Side-chain substitutions in a minibinder against a fungal thioesterase

The target was a thioesterase from the Dikarya group of fungi, or possibly one domain of that enzyme. Its binding site combined an exposed strand edge with a neighbouring, largely hydrophobic surface of helices and strands.

Target sequence: MAPKKQDEIDPLEASSYHHPNGGAMYAPLRDKIVQTATEMGYDVPTMTEHKVIWADDQDPFGHVANPSFAHWSAVTGFRMFESFAAQLKDKYDDLLKARGIGVVVKSFETDIRRQVKYPDSVIVAARLMEVKPDRYYSITTMWSLRQQAIVAQTQGYVVFFDFAKQRPANLIEAGGVYADLHAALSERAQKSTELAAEWERRNPSKSRGKKPRL

Starting binder, 63 residues: RLELLIEFDFYGVRVRVEVFRFDDDDDDDDDGDYYYRMRVTFDGYVPFDYLIELFDLLRLLLF

In silico complex, binder last:
Amino acid sequence: MAPKKQDEIDPLEASSYHHPNGGAMYAPLRDKIVQTATEMGYDVPTMTEHKVIWADDQDPFGHVANPSFAHWSAVTGFRMFESFAAQLKDKYDDLLKARGIGVVVKSFETDIRRQVKYPDSVIVAARLMEVKPDRYYSITTMWSLRQQAIVAQTQGYVVFFDFAKQRPANLIEAGGVYADLHAALSERAQKSTELAAEWERRNPSKSRGKKPRL
Amino acid sequence: RLELLIEFDFYGVRVRVEVFRFDDDDDDDDDGDYYYRMRVTFDGYVPFDYLIELFDLLRLLLF
Repeated sequence: MAPKKQDEIDPLEASSYHHPNGGAMYAPLRDKIVQTATEMGYDVPTMTEHKVIWADDQDPFGHVANPSFAHWSAVTGFRMFESFAAQLKDKYDDLLKARGIGVVVKSFETDIRRQVKYPDSVIVAARLMEVKPDRYYSITTMWSLRQQAIVAQTQGYVVFFDFAKQRPANLIEAGGVYADLHAALSERAQKSTELAAEWERRNPSKSRGKKPRL
Repeated sequence: RLELLIEFDFYGVRVRVEVFRFDDDDDDDDDGDYYYRMRVTFDGYVPFDYLIELFDLLRLLLF
């Protein structure tokens, strides 16, 4: 395992095996990131935190493996579904279990910007960028608590799918709670986009020019 | 540029994994490490809940 060049954190003190929340040292670091992510337009209900577990997450070279970032983004995707449970009512269970209309994907892209090493904790949050009648585009961003910086981002469409007809489902045409869901998705995407744009005006990007076009 | 291409079958769907080493358009923004993009595409629709298992599998394959 590669040694850490900057080590302000005692591994035993920060260990998730002994301190579920990483002990007292992570609390203020978490607060800063949660505040920043919220101001950037990320949805609070989607926020999750993942303690880096060296046995599960690190590769032999001492860094979090690339698929772990994608895995964490998938977990946050379920939090996004949960955050619309009120609109879906009885259909929420059906959505998750793919009874009738469920959720599918066709592709994902995960950009890894910075290496992450044990011990650390990673905040993951999502925001909506584009909503269509049968899908939404989201960006899921990951911040290292130790580095106080974005380390990875996953982007892609989540597609609503009619499993009986084996094709994408138009939420507006499906009506009822699904039309309510589409309206709620659209409203949230507009709000998140406005916040993100305002954030960029106040905080010109330090990583400007690093994002690939989509 | 493309550094890795892997294709395999996963629950009857062909999976294509491409890893790119990404050089941004602004060289003076480099914070010391290259950016990587892992693009995963399917030749069909995959239920969202299968992604957890897929990424665990990729950890073994891309290691």

Structures and outcomes alike were computed, and none was confirmed by experiment.

At the start, the binder's third strand paired with the target's strand edge through backbone hydrogen bonds, and binder R37 and R39 formed salt bridges with the acidic patch at target E109 and D111. The binder's helix lay alongside, placing its F48 in a pocket lined by target A74, G77, F78, F81, V103, V105 and V158. Each step was made on the best design so far and compared with it.

Step 1. The likely effect of R37N+L51I was weaker predicted binding. Binder N37 hydrogen-bonded to target E109 and D111 where arginine had formed salt bridges, and binder R39 also lost its bridge to E109. In the binder's helix, I51 touched target V105 and F108 as leucine had, although isoleucine branches closer to the backbone and generally suits a helix less well. The effects of the two substitutions could not be separated, and neither was kept.

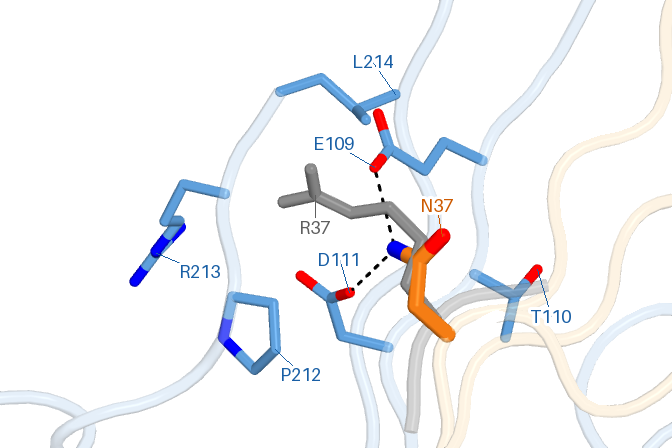
R37N near target E109, T110 and D111, with the old side chain gray, the new one orange and the target's residues blue. These views use one predicted model apiece and draw its polar contacts as dashes; the text follows the consensus of the predictions, so the two can differ.

Step 2. Carrying V40Y+I52L, the binder was predicted to bind much like the starting design. On the pairing strand, binder Y40 kept the backbone hydrogen bond to target F108 and added packing against A70 and F108. In the helix, binder L52 reached target A74 and F78 as well as H71. This extra hydrophobic contact brought no clear benefit, so the starting design stayed.

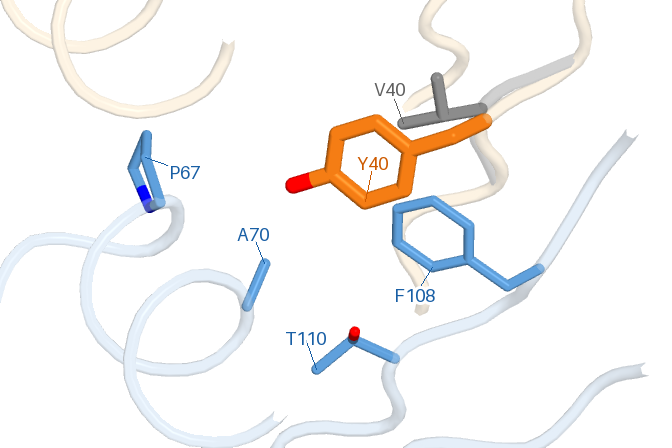
V40Y beside target P67, A70, F108 and T110.

Step 3. After L51M+F63Y, the modelled complex remained about as stable as before. At the binder's tail, F63 had rested on target D59, while Y63 also reached A65 and P67 and hydrogen-bonded to the N66 backbone. Binder M51 retained contact with target V105 but lost F108. Gains at the tail may have offset losses along the helix, or both may have mattered little. The pair was set aside.

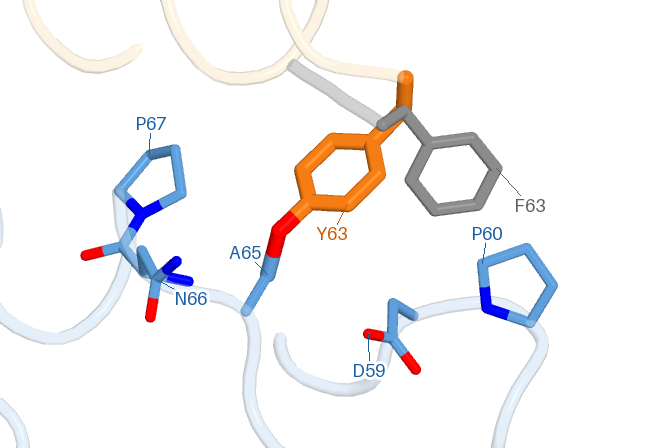
F63Y among target D59, P60, A65, N66 and P67.

Step 4. With R39V+G44V applied, predicted binding was maintained. Valine, short and uncharged, could not replace the salt bridge from binder R39 to target E109, which suggested that this bridge was dispensable. In the loop after the strand, binder V44 only grazed target V105 and K106, as glycine had. Neither substitution was adopted.

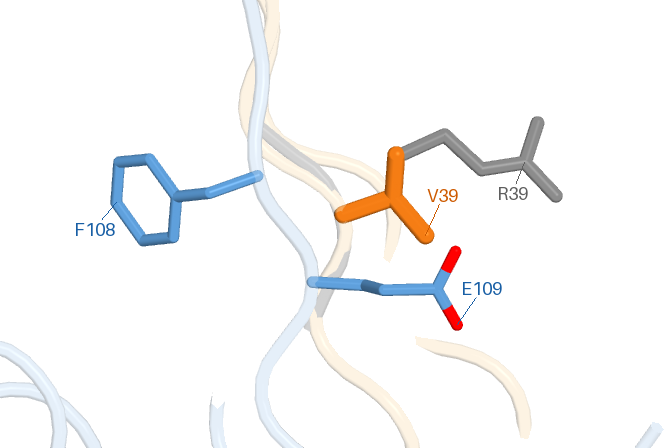
R39V next to target F108 and E109.

Step 5. When R37N+L51A was applied, the hold on the target was expected to weaken. Binder N37 again traded salt bridges for hydrogen bonds with target E109 and D111. The small A51 lost target F108 and scarcely reached V105. The binder also shifted, its F48 losing contact with target A74 and its D49 with target F78. Removing most of the leucine plausibly left the helix less well seated, though this step did not isolate that effect. The starting design remained the best so far.

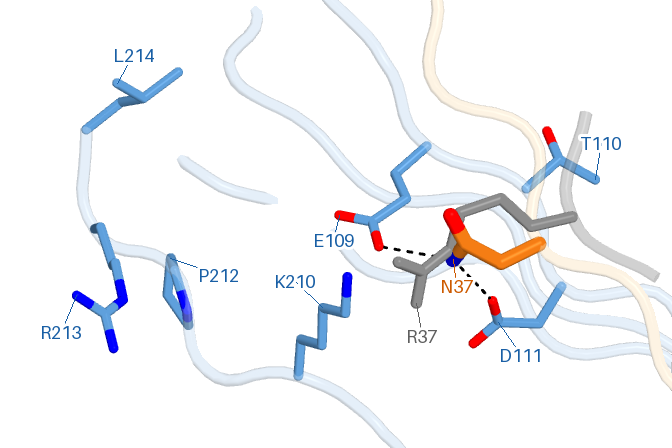
R37N with target E109, T110, D111 and nearby R213.

Step 6. The likely effect of R37E+F63R was neither stronger nor weaker binding in the prediction. Binder E37 put a negative charge close to target E109 and D111, and the salt bridges from both binder positions 37 and 39 disappeared. At the tail, binder R63 made only glancing contact with target D59 and P60. The pair was not kept, but the tolerated charge reversal pointed to binder position 51 as the likelier source of the earlier losses.

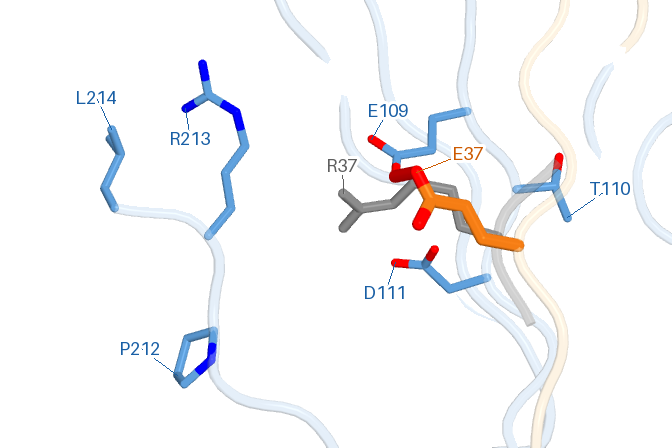
R37E facing target E109, T110 and D111.

Step 7. Carrying R37M+L51F, the binder was predicted to bind far worse than the best design so far. Binder M37 lay against target E109 without a salt bridge, and F51 met target V105 and F108, the same partners as leucine. These contacts alone did not explain so large a drop. Since glutamate had been tolerated at binder position 37, a reasonable inference was that a rigid aromatic ring fitted poorly at 51. Both substitutions were discarded.

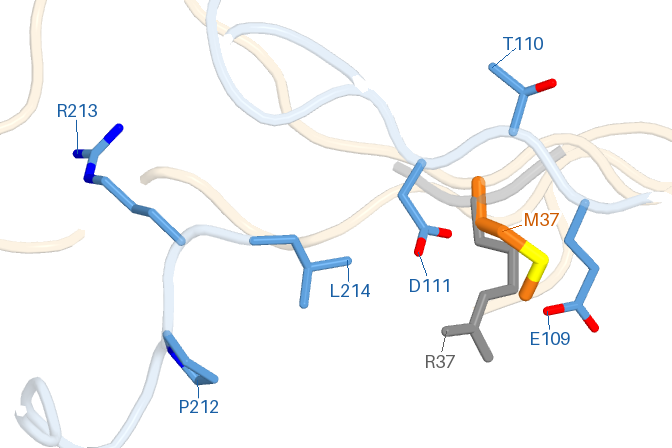
R37M alongside target E109, T110 and D111.

Step 8. After D29W+D43W, the computed complex held together about as before. Both binder positions lay in loops at the fringe of the interface. Binder D29 had brushed target K206 and R208, and W29 merely brushed K210, while W43 lost the aspartate's faint contact with target K106. Large hydrophobic rings seemingly offered little without a surface to settle on, and they were not retained.

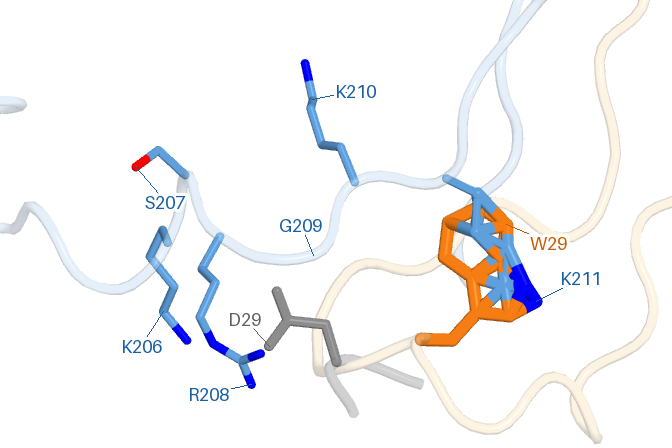
D29W near the target stretch from K206 to K211.

Step 9. With D25T+R39M applied, modelled binding stayed about level. Binder loop position 25 had no lasting contact with the target as either residue. Binder M39 gave up the salt bridge and only skimmed target F108 and E109. As in step 4, the positive charge there appeared unnecessary, and the starting design was left unchanged.

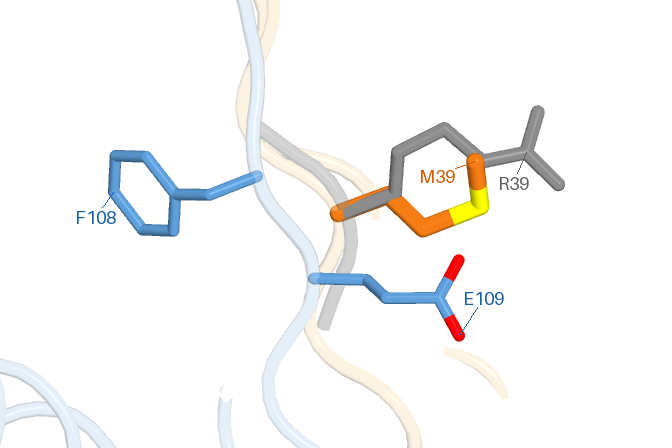
R39M beside target F108 and E109.

Step 10. When D26G+G44I was applied, binding was expected to persist at about the same strength. Binder G26 lost a marginal contact with target R208, and I44, like valine before it, hardly engaged target V105 and K106. Nearby, binder V46 gained packing on target V105 while binder F42 lost it. Added bulk in this loop apparently rearranged contacts without improving them, so the pair was dropped.

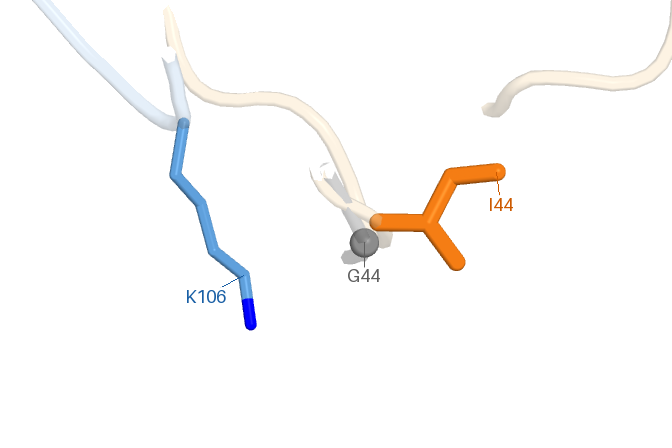
G44I next to target K106.

Step 11. The likely effect of F22E+F48W was little change in predicted affinity. On the binder's second strand, E22 lost the phenylalanine's slight contact with target K211 and P212. Binder W48 kept all the pocket partners of F48 and added a hydrogen bond to the backbone of target A74. The pocket thus seemed to accept a larger aromatic group with a polar atom, but without a clear gain the pair was not carried forward.

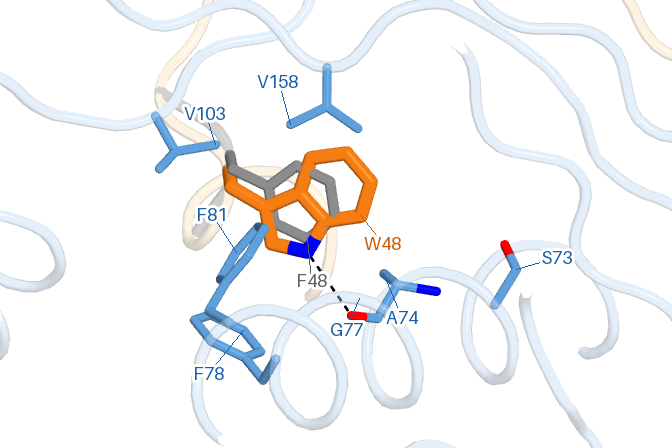
F48W among target A74, G77, F78, F81, V103 and V158.

Step 12. Carrying Y36I+F48Y, the binder was predicted to bind better than the best design so far. Binder I36 preserved the backbone hydrogen bond with target I112 and now also packed against that residue, using a branched side chain well suited to strands. Binder Y48 kept the pocket contacts and hydrogen-bonded to the target A74 backbone. New hydrogen bonds also joined binder Y34 to target Q115 and binder Y35 to target D111. Tryptophan had bonded to A74 without a clear gain, so that bond alone was an unconvincing explanation, and neither substitution could take sole credit. Both were carried forward.

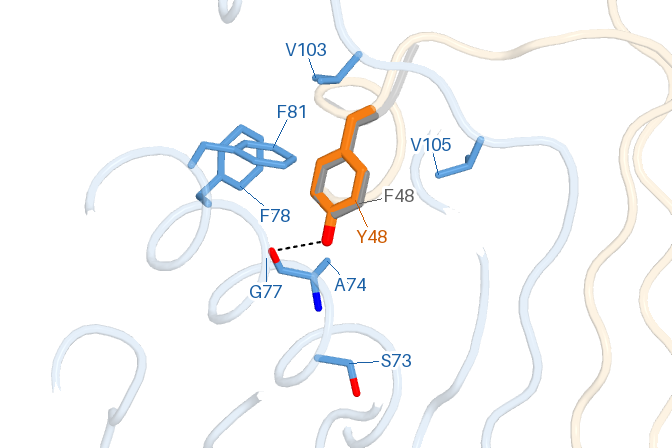
F48Y surrounded by target A74, G77, F78, F81, V103 and V105.

Step 13. After D30E+F63L, the predicted complex was about as strong as that of step 12. Binder loop position 30 made no steady contact with either acidic side chain. At the tail, binder L63 leaned on target P67, whereas F63 in the best design so far only grazed A65 and N66. The last residue again appeared tolerant of change, and neither substitution was kept.

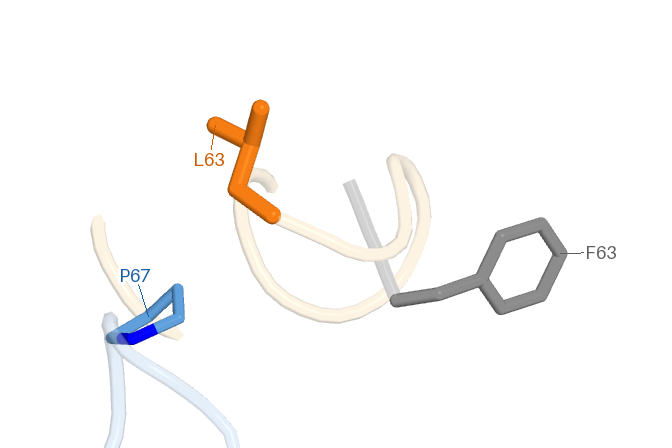
F63L near target P67, with the old binder laid onto the new pose.

Step 14. With Y35F+P47F applied, predicted binding was greatly reduced. Lacking the hydroxyl, binder F35 lost the hydrogen bond to target D111, although it packed against D111, I112 and R113. Neighbouring binder Y34 also let go of target Q115. Just before the helix, binder F47 kept the proline's contact with target F163 and added A98. Proline restricts the backbone, so its removal may have unsettled the approach of binder Y48 to the pocket, but either substitution could have been responsible. The step 12 design stayed.

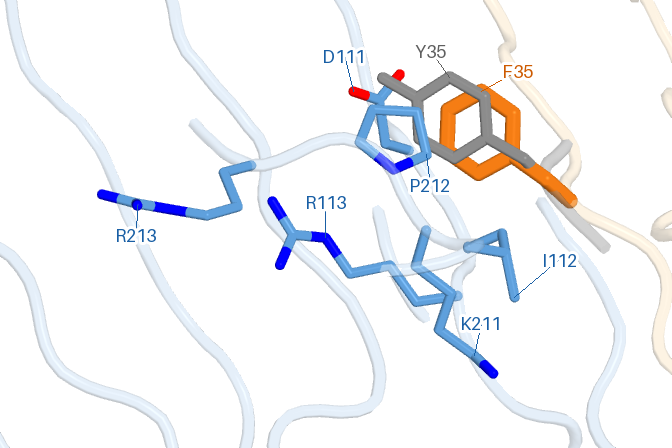
Y35F beside target D111, I112 and R113.

Step 15. When F55L+R59K was applied, the hold on the target was expected to strengthen. In the binder's helix, the smaller L55 stayed against target A70 and H71 but no longer reached F108. Binder R59 had touched target P67, hydrogen-bonded to the target D56 backbone and formed a salt bridge with D57. Binder K59 bridged to both aspartates and packed along target P67, S68 and H71. This closer match to the acidic patch may have helped, as may the leucine. The hydrogen bonds from binder Y34 and Y35 vanished here too, making their loss a less likely explanation for step 14. Both substitutions were kept.

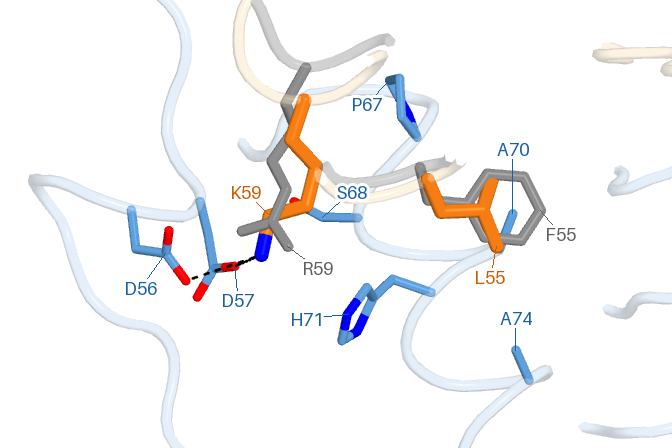
F55L+R59K near target D56, D57, P67, S68, A70 and H71.

Step 16. The likely effect of D29S+I52P was about the same computed binding as in step 15. Binder loop position 29 had no persistent target contact before or after. Binder P52 still met target H71 and F78 but lost the isoleucine's contact with A74. Proline often disrupts helices, and the contacts did not explain why it was tolerated here. The pair was not adopted.

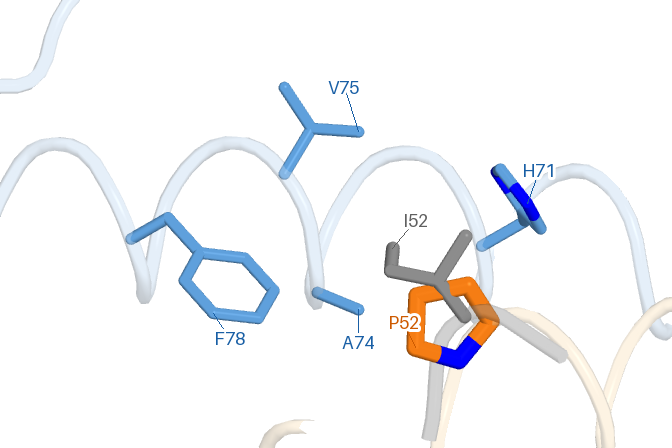
I52P beside target H71, A74, V75 and F78.

The best design overall came from step 15. It carried Y36I+F48Y+F55L+R59K and was predicted to bind better than the start, with a confidently modelled interface.

Final binder: RLELLIEFDFYGVRVRVEVFRFDDDDDDDDDGDYYIRMRVTFDGYVPYDYLIELLDLLKLLLF

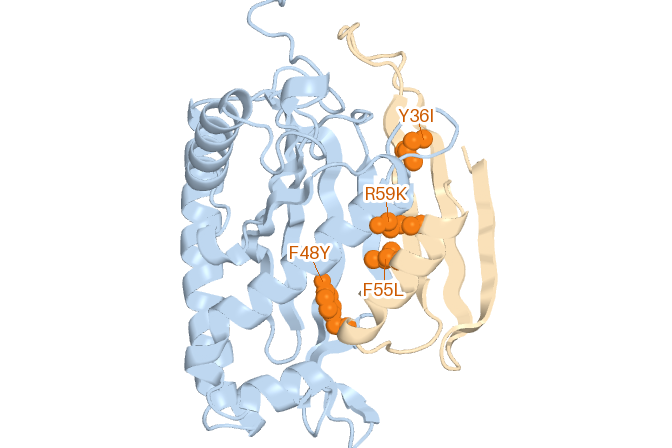
The whole final complex, with the target pale blue, the binder pale orange and the side chains of Y36I+F48Y+F55L+R59K as orange spheres.

The predictions favored a binder that paired its backbone at positions 36, 38, 40 and 42 with target I112, T110, F108 and K106, laid Y45 against target V104, V159 and F161, and filled the hydrophobic pocket with an aromatic residue at 48. Isoleucine at binder position 36 was favored together with tyrosine at 48. Farther along the helix, leucine at 55 against target A70 and H71 was favored together with lysine at 59 beside target D56 and D57.

The predictions also supported keeping leucine at binder position 51, where methionine was tolerated but pairs containing alanine, isoleucine or especially phenylalanine fared worse. Replacing binder Y35 and P47 together with phenylalanines was another change to avoid. The salt bridges from binder positions 37 and 39, the identity of the last residue and added bulk in the peripheral loops appeared to matter little to predicted binding.